User: A phenylalanine sits on a strand of this target, a DUF4286 domain-containing protein from Bacteroidota, right where a 78-residue minibinder is modelled to dock.

Target: MIIYNVTTKVTNNINEEWLRWMKQEHIPKIMATGLFHDFRICRLLEQDDQDGPTYSIQYFTDTLENYQTYLSEHAPALRQSSYLLFGSQFVSFRTVMQVV

Starting binder: QIPLDPTLRAEIKKASKLMSKLLKTLKTFLIKQLKFSEKKADKIVEKAKKKFEKKEKEYEKKGKPPFEVDVDDEIIKN

Predicted complex (target, then binder):
Amino acid sequence: MIIYNVTTKVTNNINEEWLRWMKQEHIPKIMATGLFHDFRICRLLEQDDQDGPTYSIQYFTDTLENYQTYLSEHAPALRQSSYLLFGSQFVSFRTVMQVV
Amino acid sequence: QIPLDPTLRAEIKKASKLMSKLLKTLKTFLIKQLKFSEKKADKIVEKAKKKFEKKEKEYEKKGKPPFEVDVDDEIIKN
């Protein structure tokens, strides 16, 4: 099992709107690709939240090939939509992990 | 090189500040959750930092914000 994890720090200014958009628009669009069969979104605790909170969004799939298909065929447009809406108000790092 | 608009410069500083704090989060995650040594975590964080700095320079040249860094290659191999 493969976990595509996105850790995102957002500013306080966009937090409410970004979280609503994530749940109502962005995550559903990623799931609609059919490449992931489950997701989880969590707020990270014990972080420096002065500038805004930090979230982990995890997408679950069975194969590394599904993840690679997502990256090549879907991620550019979906990342650009986040960018156009929220600009510099969020930063992310991504990790892909295998359940052992 | 595109001259820095004051609004664009403020956006770069904002993203840089967020990323600096997010890199601390990455280090903690690598050590506490993935049980990496501090040396290994520092190496991964430095690579992520360099990827972000490269995107920041692209932003300064092209006017596009530098908002995502991939660390998957380092994590998968471990």

How do they fit together?

Expert: That residue is the target's Phe93. The binder's first helix lies across it, and a short binder strand pairs with the target's backbone at Ser92 and Arg94. Every structure and outcome here comes from computation, with no experiment behind it. Each variant is compared with the template, the best binder so far, and replaces it only by scoring above it.

User: Binder Asp70 forms a salt bridge with the target's Arg94. What does glutamate in place of Asp70 do?

Expert: Predicted binding is essentially unchanged. The longer side chain reaches the target's Arg79 as well as Arg94, but binder Ile75 and Ile76 lose their packing, which may offset the gain.

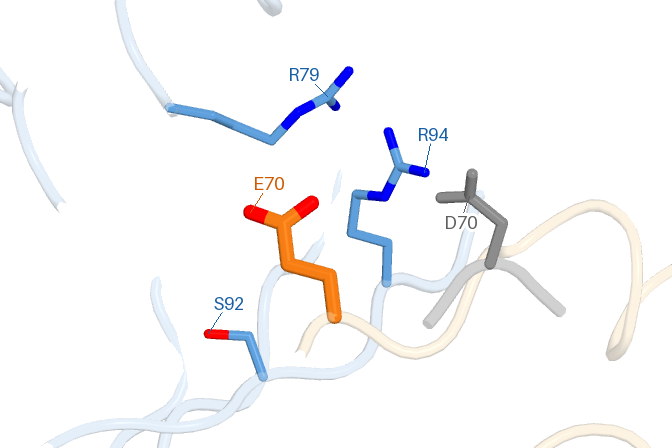
Glutamate in place of Asp70 (old side chain gray and overlaid on the new pose, new one orange), with target Arg79 and Arg94 in blue. Throughout, dashed lines are the polar contacts of just the one model drawn; only those that persist from model to model count as bonds in the text.

User: What about valine in place of Leu26, which rests on target Phe93, with tyrosine in place of Lys64, which rests on target Tyr83?

Expert: The variant scores level with the template. Valine still reaches Phe93, so a smaller hydrophobic residue seems adequate, while the tyrosine only grazes Tyr83.

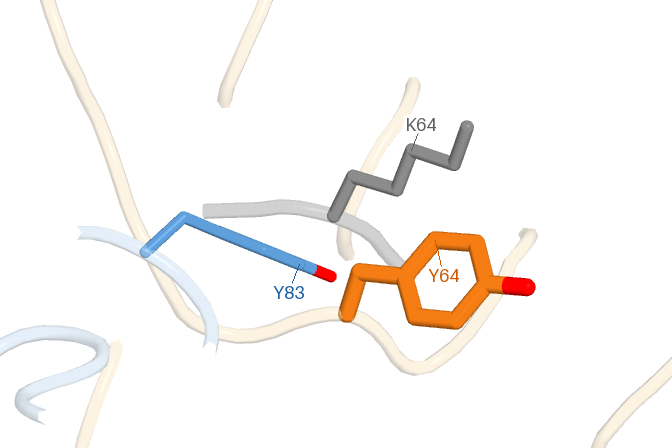
Tyrosine in place of Lys64, near target Tyr83.

User: And leucine in place of Lys64, that same neighbor of target Tyr83?

Expert: Predicted affinity increases, and this becomes the template. Leu64 has no lasting target contact, and although binder Phe52 now meets target Val91, other packing is lost. The contacts don't explain the gain.

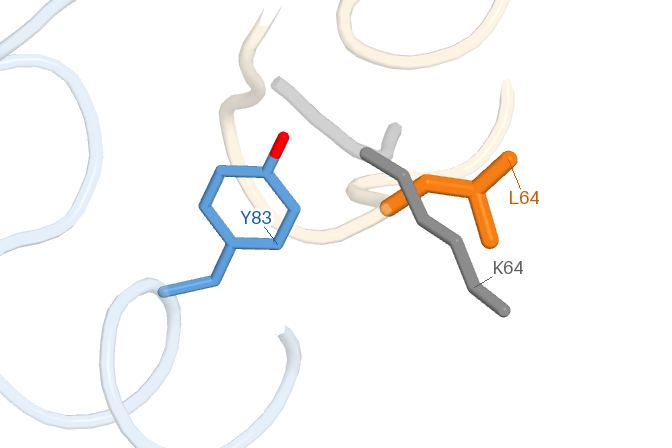
Leucine in place of Lys64, near target Tyr83.

User: In the first helix, Glu11 hydrogen-bonds through its backbone to target Ser88, and Ala15 leans on that serine. How do valine in place of Glu11 and glycine in place of Ala15 fare?

Expert: The pair scores below the template. Valine keeps the hydrogen bond and adds packing, but glycine hardly reaches the target. Losing the methyl group may loosen both contact and helix, though either swap could be responsible.

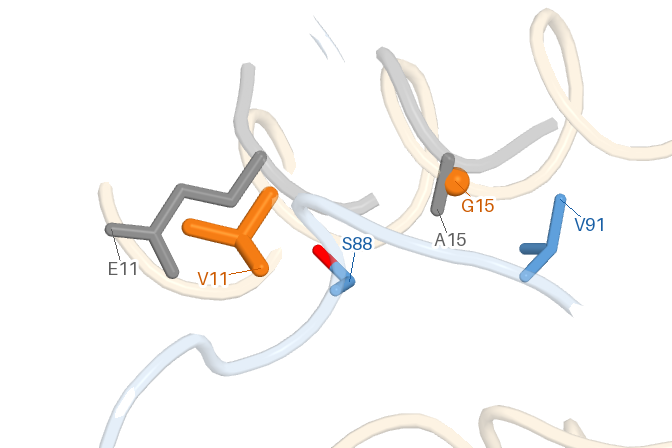
Valine in place of Glu11 and glycine in place of Ala15, with target Ser88 and Val91.

User: Take valine in place of Ala15, beside target Ser88, and leucine in place of Pro65, a loop residue against target Tyr83.

Expert: Predicted binding is stronger, and both swaps carry forward. Val15 stays on Ser88, while Leu65 touches Tyr83 and Ser88 and makes a backbone hydrogen bond to Tyr83. Larger hydrophobic side chains may fill this patch better, and removing proline frees the backbone. Their shares can't be separated.

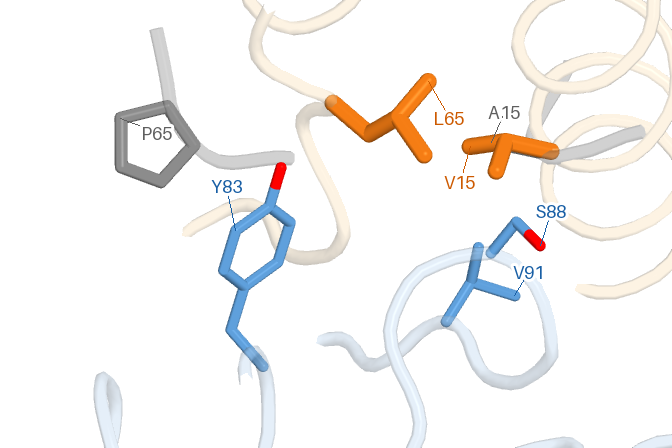
Leucine in place of Pro65 and valine in place of Ala15, overlaid, with target Tyr83 and Ser88.

User: Consider valine in place of Leu18, methionine in place of Leu22 and valine in place of Phe67. On the target, Leu18 touches Lys9 and Val91, Leu22 spans Val91 to Phe93, and Phe67 meets Arg79, Tyr83 and Phe90.

Expert: Predicted affinity decreases sharply, leaving no reliable pose to inspect. Reshaping these central side chains together probably spoils the fit, but none can be singled out.

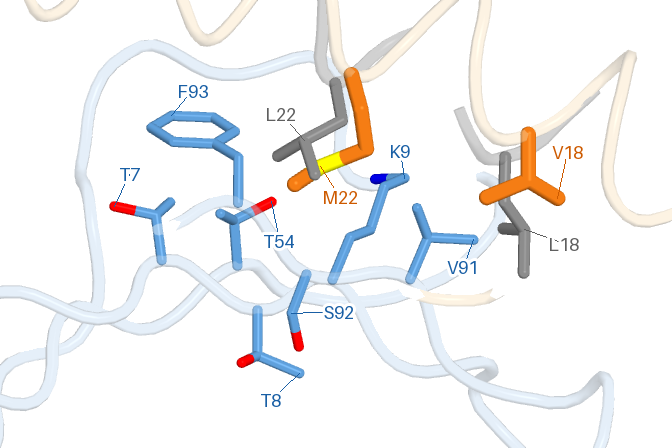
Methionine in place of Leu22 and valine in place of Leu18, with target Lys9, Val91 and Phe93.

User: What of leucine in place of Met19, leucine in place of Phe67 and arginine in place of Glu68? Met19 touches target Val91, Phe67 sits by target Tyr83 and Phe90, and Glu68 forms salt bridges with target Arg79 and Arg94.

Expert: The predicted effect is strongly negative, and the binder can't be placed with confidence. An arginine facing the target's arginines suggests repulsion, though the leucines may contribute.

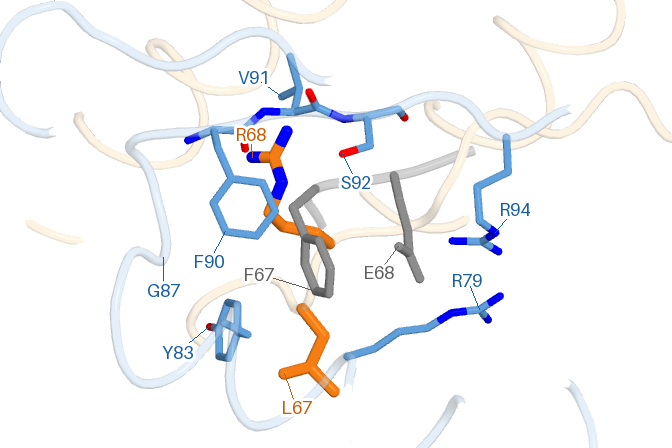
Arginine in place of Glu68 and leucine in place of Phe67, laid onto the template's pose, with target Arg79, Tyr83 and Arg94.

User: Now combine leucine in place of Met19, by target Val91, with isoleucine in place of Val69 and glutamate in place of Val71. Both valines pair with the target's strand and touch its Phe93.

Expert: This scores far below the template, with no dependable pose. Glutamate may put a charge against a hydrophobic surface. Leu19 is also suspect, since it appears in the previous variant too.

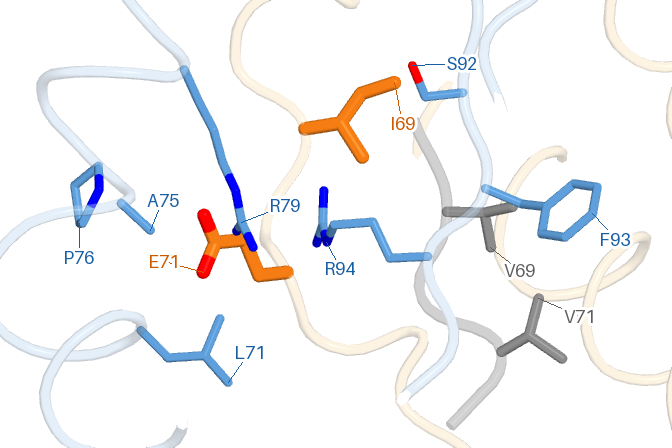
Glutamate in place of Val71 and isoleucine in place of Val69, laid onto the template's pose, with target Phe93 and Arg94.

User: Suppose isoleucine in place of Val69, over target Phe93, comes with threonine in place of Asp72, which hydrogen-bonds to target Tyr67 and touches target Val96.

Expert: Predicted affinity holds steady. Isoleucine preserves the strand pairing and Phe93 contact, so it is unlikely to explain the previous drop alone. Threonine trades the Tyr67 bond for one to Val96's backbone.

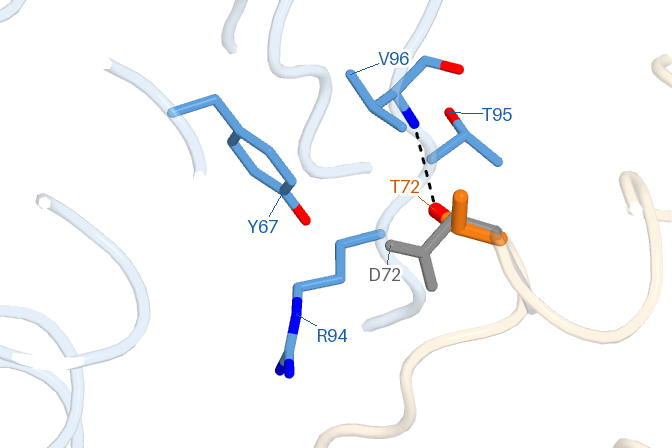
Threonine in place of Asp72, with target Tyr67 and Val96.

User: How about alanine in place of Glu11, which bonds to target Ser88, and lysine in place of Leu22, which covers target Val91 to Phe93?

Expert: Together they are predicted to destabilize the complex severely, and no trustworthy pose emerges. Burying lysine's charge on that hydrophobic patch is the likelier cause, though the lost Ser88 bond could matter.

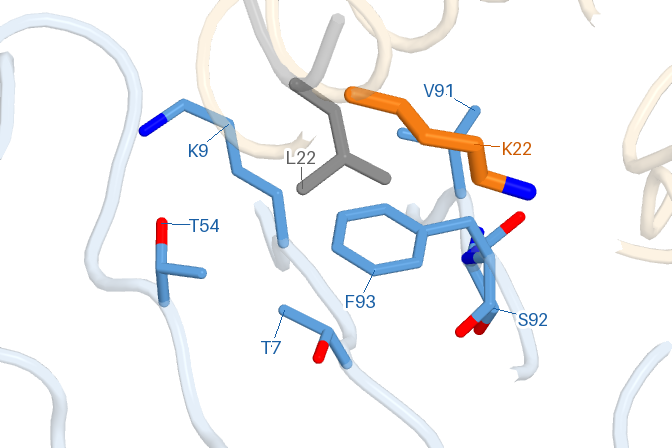
Lysine in place of Leu22, laid onto the template's pose, with target Val91, Ser92 and Phe93.

User: Leu18 lies against the target's Lys9 and Val91. What happens with tryptophan in place of Leu18?

Expert: Predicted binding is weaker. The ring keeps Val91 and reaches target Thr11 and Gln89 instead of Lys9, while binder Glu11 loses target Ser88. The extra bulk probably nudges the helix out of position.

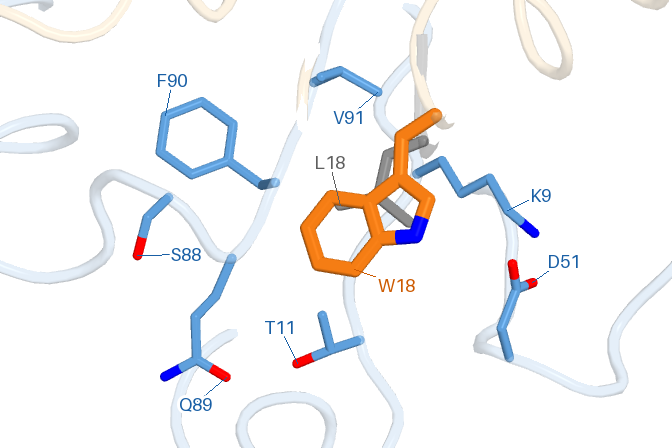
Tryptophan in place of Leu18, with target Lys9, Thr11, Gln89 and Val91.

User: And serine in place of Lys77, which has no consistent target contact?

Expert: The predicted effect is neutral. Serine also stays clear of the target, so this position probably contributes little.

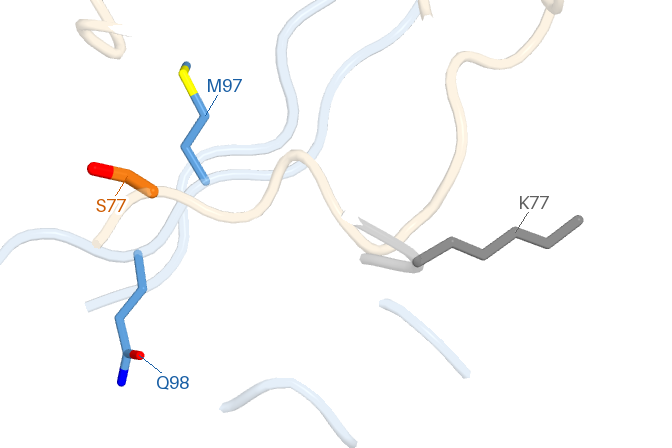
Serine in place of Lys77, overlaid, with target Met97 and Gln98.

User: Lys21 forms salt bridges with target Asp48 and Asp51, and Phe67 touches target Arg79, Tyr83 and Phe90. What follows from aspartate in place of Lys21 and lysine in place of Phe67?

Expert: Predicted affinity decreases. Asp21 gives up the salt bridges and brings a negative charge near Asp51, a plausible cause. Lys67 hydrogen-bonds to the backbone of target Tyr83 and Gly87, but its own effect can't be isolated.

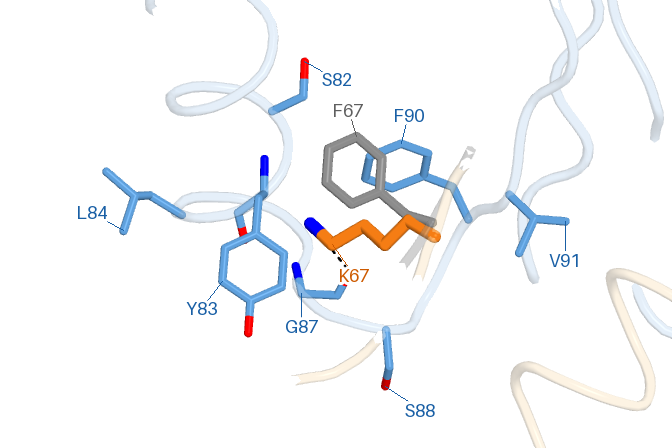
Lysine in place of Phe67, with target Tyr83, Gly87 and Phe90.

User: What about arginine in place of Lys14, isoleucine in place of Phe52 and asparagine in place of Phe67? Only Phe67 holds steady contacts, around target Tyr83 and Phe90.

Expert: The variant scores above the template and replaces it. Arg14 hydrogen-bonds to the backbone of target Ser88, and Asn67 to that of target Gly87 and Phe90, while Ile52 stays off the interface. Satisfying exposed backbone groups may be the benefit, though credit belongs to the set.

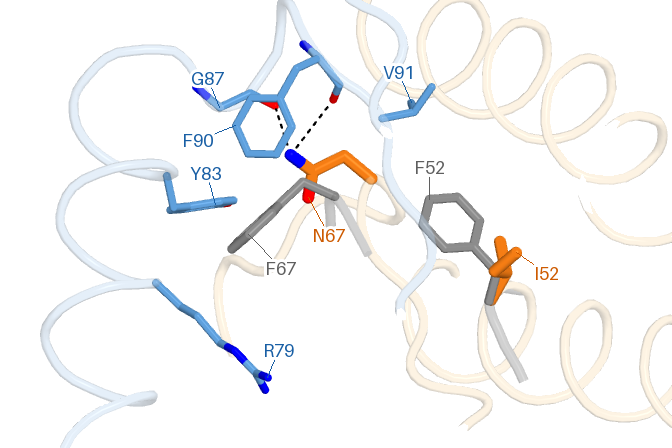
Asparagine in place of Phe67 and isoleucine in place of Phe52, with target Gly87, Phe90 and Val91.

User: Next come valine in place of Tyr59 and valine in place of Pro66. Neither old residue keeps contact with the target.

Expert: They are predicted to stabilize the complex, and both join the template. Neither valine touches the target steadily, but binder Lys17 gains a salt bridge with target Asp51, and binder Leu64 settles on target Tyr83. The effect seems indirect, perhaps through the loop's shape.

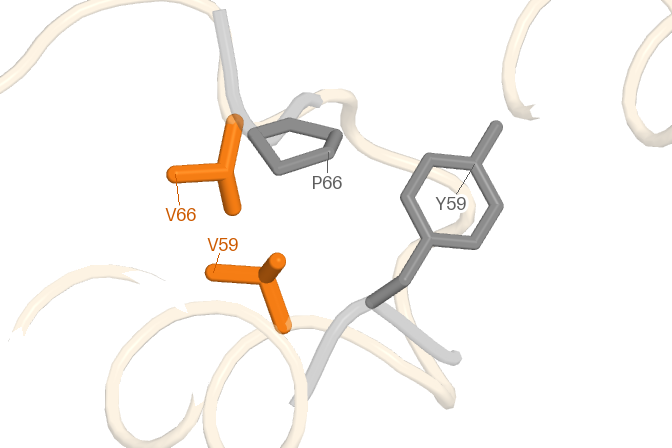
Valine in place of Tyr59 and valine in place of Pro66, with no target residue close enough to draw.

User: Thr25 bonds to target Gln47 and touches target Phe93, while Asn67 bonds to the target's backbone at Gly87 and Phe90. How do serine in place of Thr25 and phenylalanine in place of Asn67 fare?

Expert: Predicted binding is much weaker, and the pose is too uncertain to read. Phenylalanine can't make asparagine's side-chain bonds, and serine lacks threonine's methyl group. Earlier templates accommodate Phe67, so the cause may be Ser25 or the since-altered surroundings.

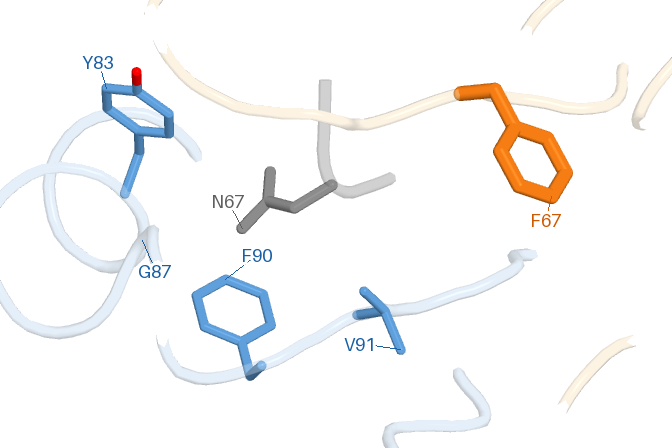
Phenylalanine in place of Asn67, laid onto the template's pose, with target Gly87 and Phe90.

User: And methionine in place of Leu26, against target Phe93?

Expert: It scores about even with the template. Methionine keeps that contact, as valine does, suggesting that hydrophobic character matters more here than exact shape.

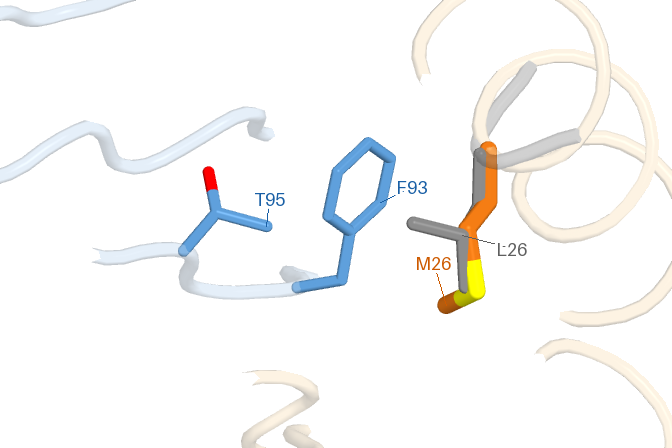
Methionine in place of Leu26, with target Phe93 and Thr95.

User: What about methionine in place of Leu64, now on target Tyr83, with threonine in place of Val69, the strand residue over target Phe93?

Expert: The variant scores far below the template. Met64 only brushes Tyr83. Thr69 keeps the strand pairing and Phe93 contact, but binder Phe29 and Leu34 lose target Phe93 and Met97, respectively. A hydroxyl may be unwelcome where valine and isoleucine fit, though methionine could share the blame.

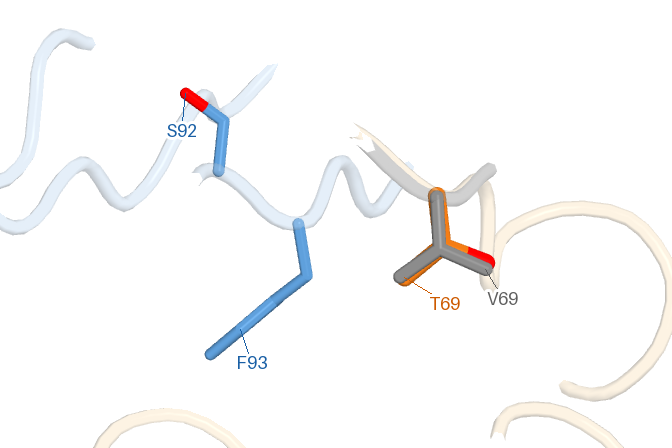
Threonine in place of Val69, with target Ser92 and Phe93.

User: Which design comes out best, and what does this target want?

Expert: The current template, carrying Arg14, Val15, Ile52, Val59, Leu64, Leu65, Val66 and Asn67, scores far above the start and has a confidently predicted interface.

Final binder: QIPLDPTLRAEIKRVSKLMSKLLKTLKTFLIKQLKFSEKKADKIVEKAKKKIEKKEKEVEKKGLLVNEVDVDDEIIKN

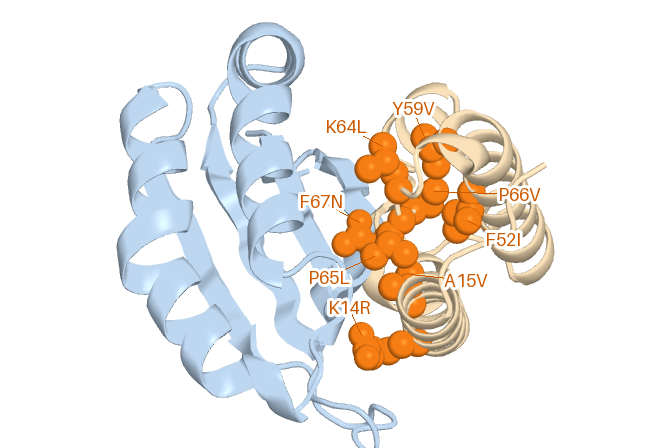
The final complex, target pale blue and binder pale orange, with side chains that differ from the start as orange spheres.

The predictions favor hydrophobic cover for the target's Val91 and Phe93: leucines at binder positions 18 and 22, methionine at 19, some latitude at 26, and valine or isoleucine at 69, whose backbone pairs with target Ser92 and Arg94. Around target Tyr83 to Phe90, they favor Val15, Leu64 and Leu65 for packing, with Arg14 and Asn67 bonding to the backbone. Charges should be complementary, with binder Lys17 and Lys21 facing the target's aspartates and acids at 68 and 70 facing its arginines.

They disfavor tryptophan at binder position 18. Less certainly, since these swaps come in combinations, they argue against glycine at 15, reversed charges at 21 or 68, and polar or charged side chains at 22, 69 or 71, next to the target's Phe93.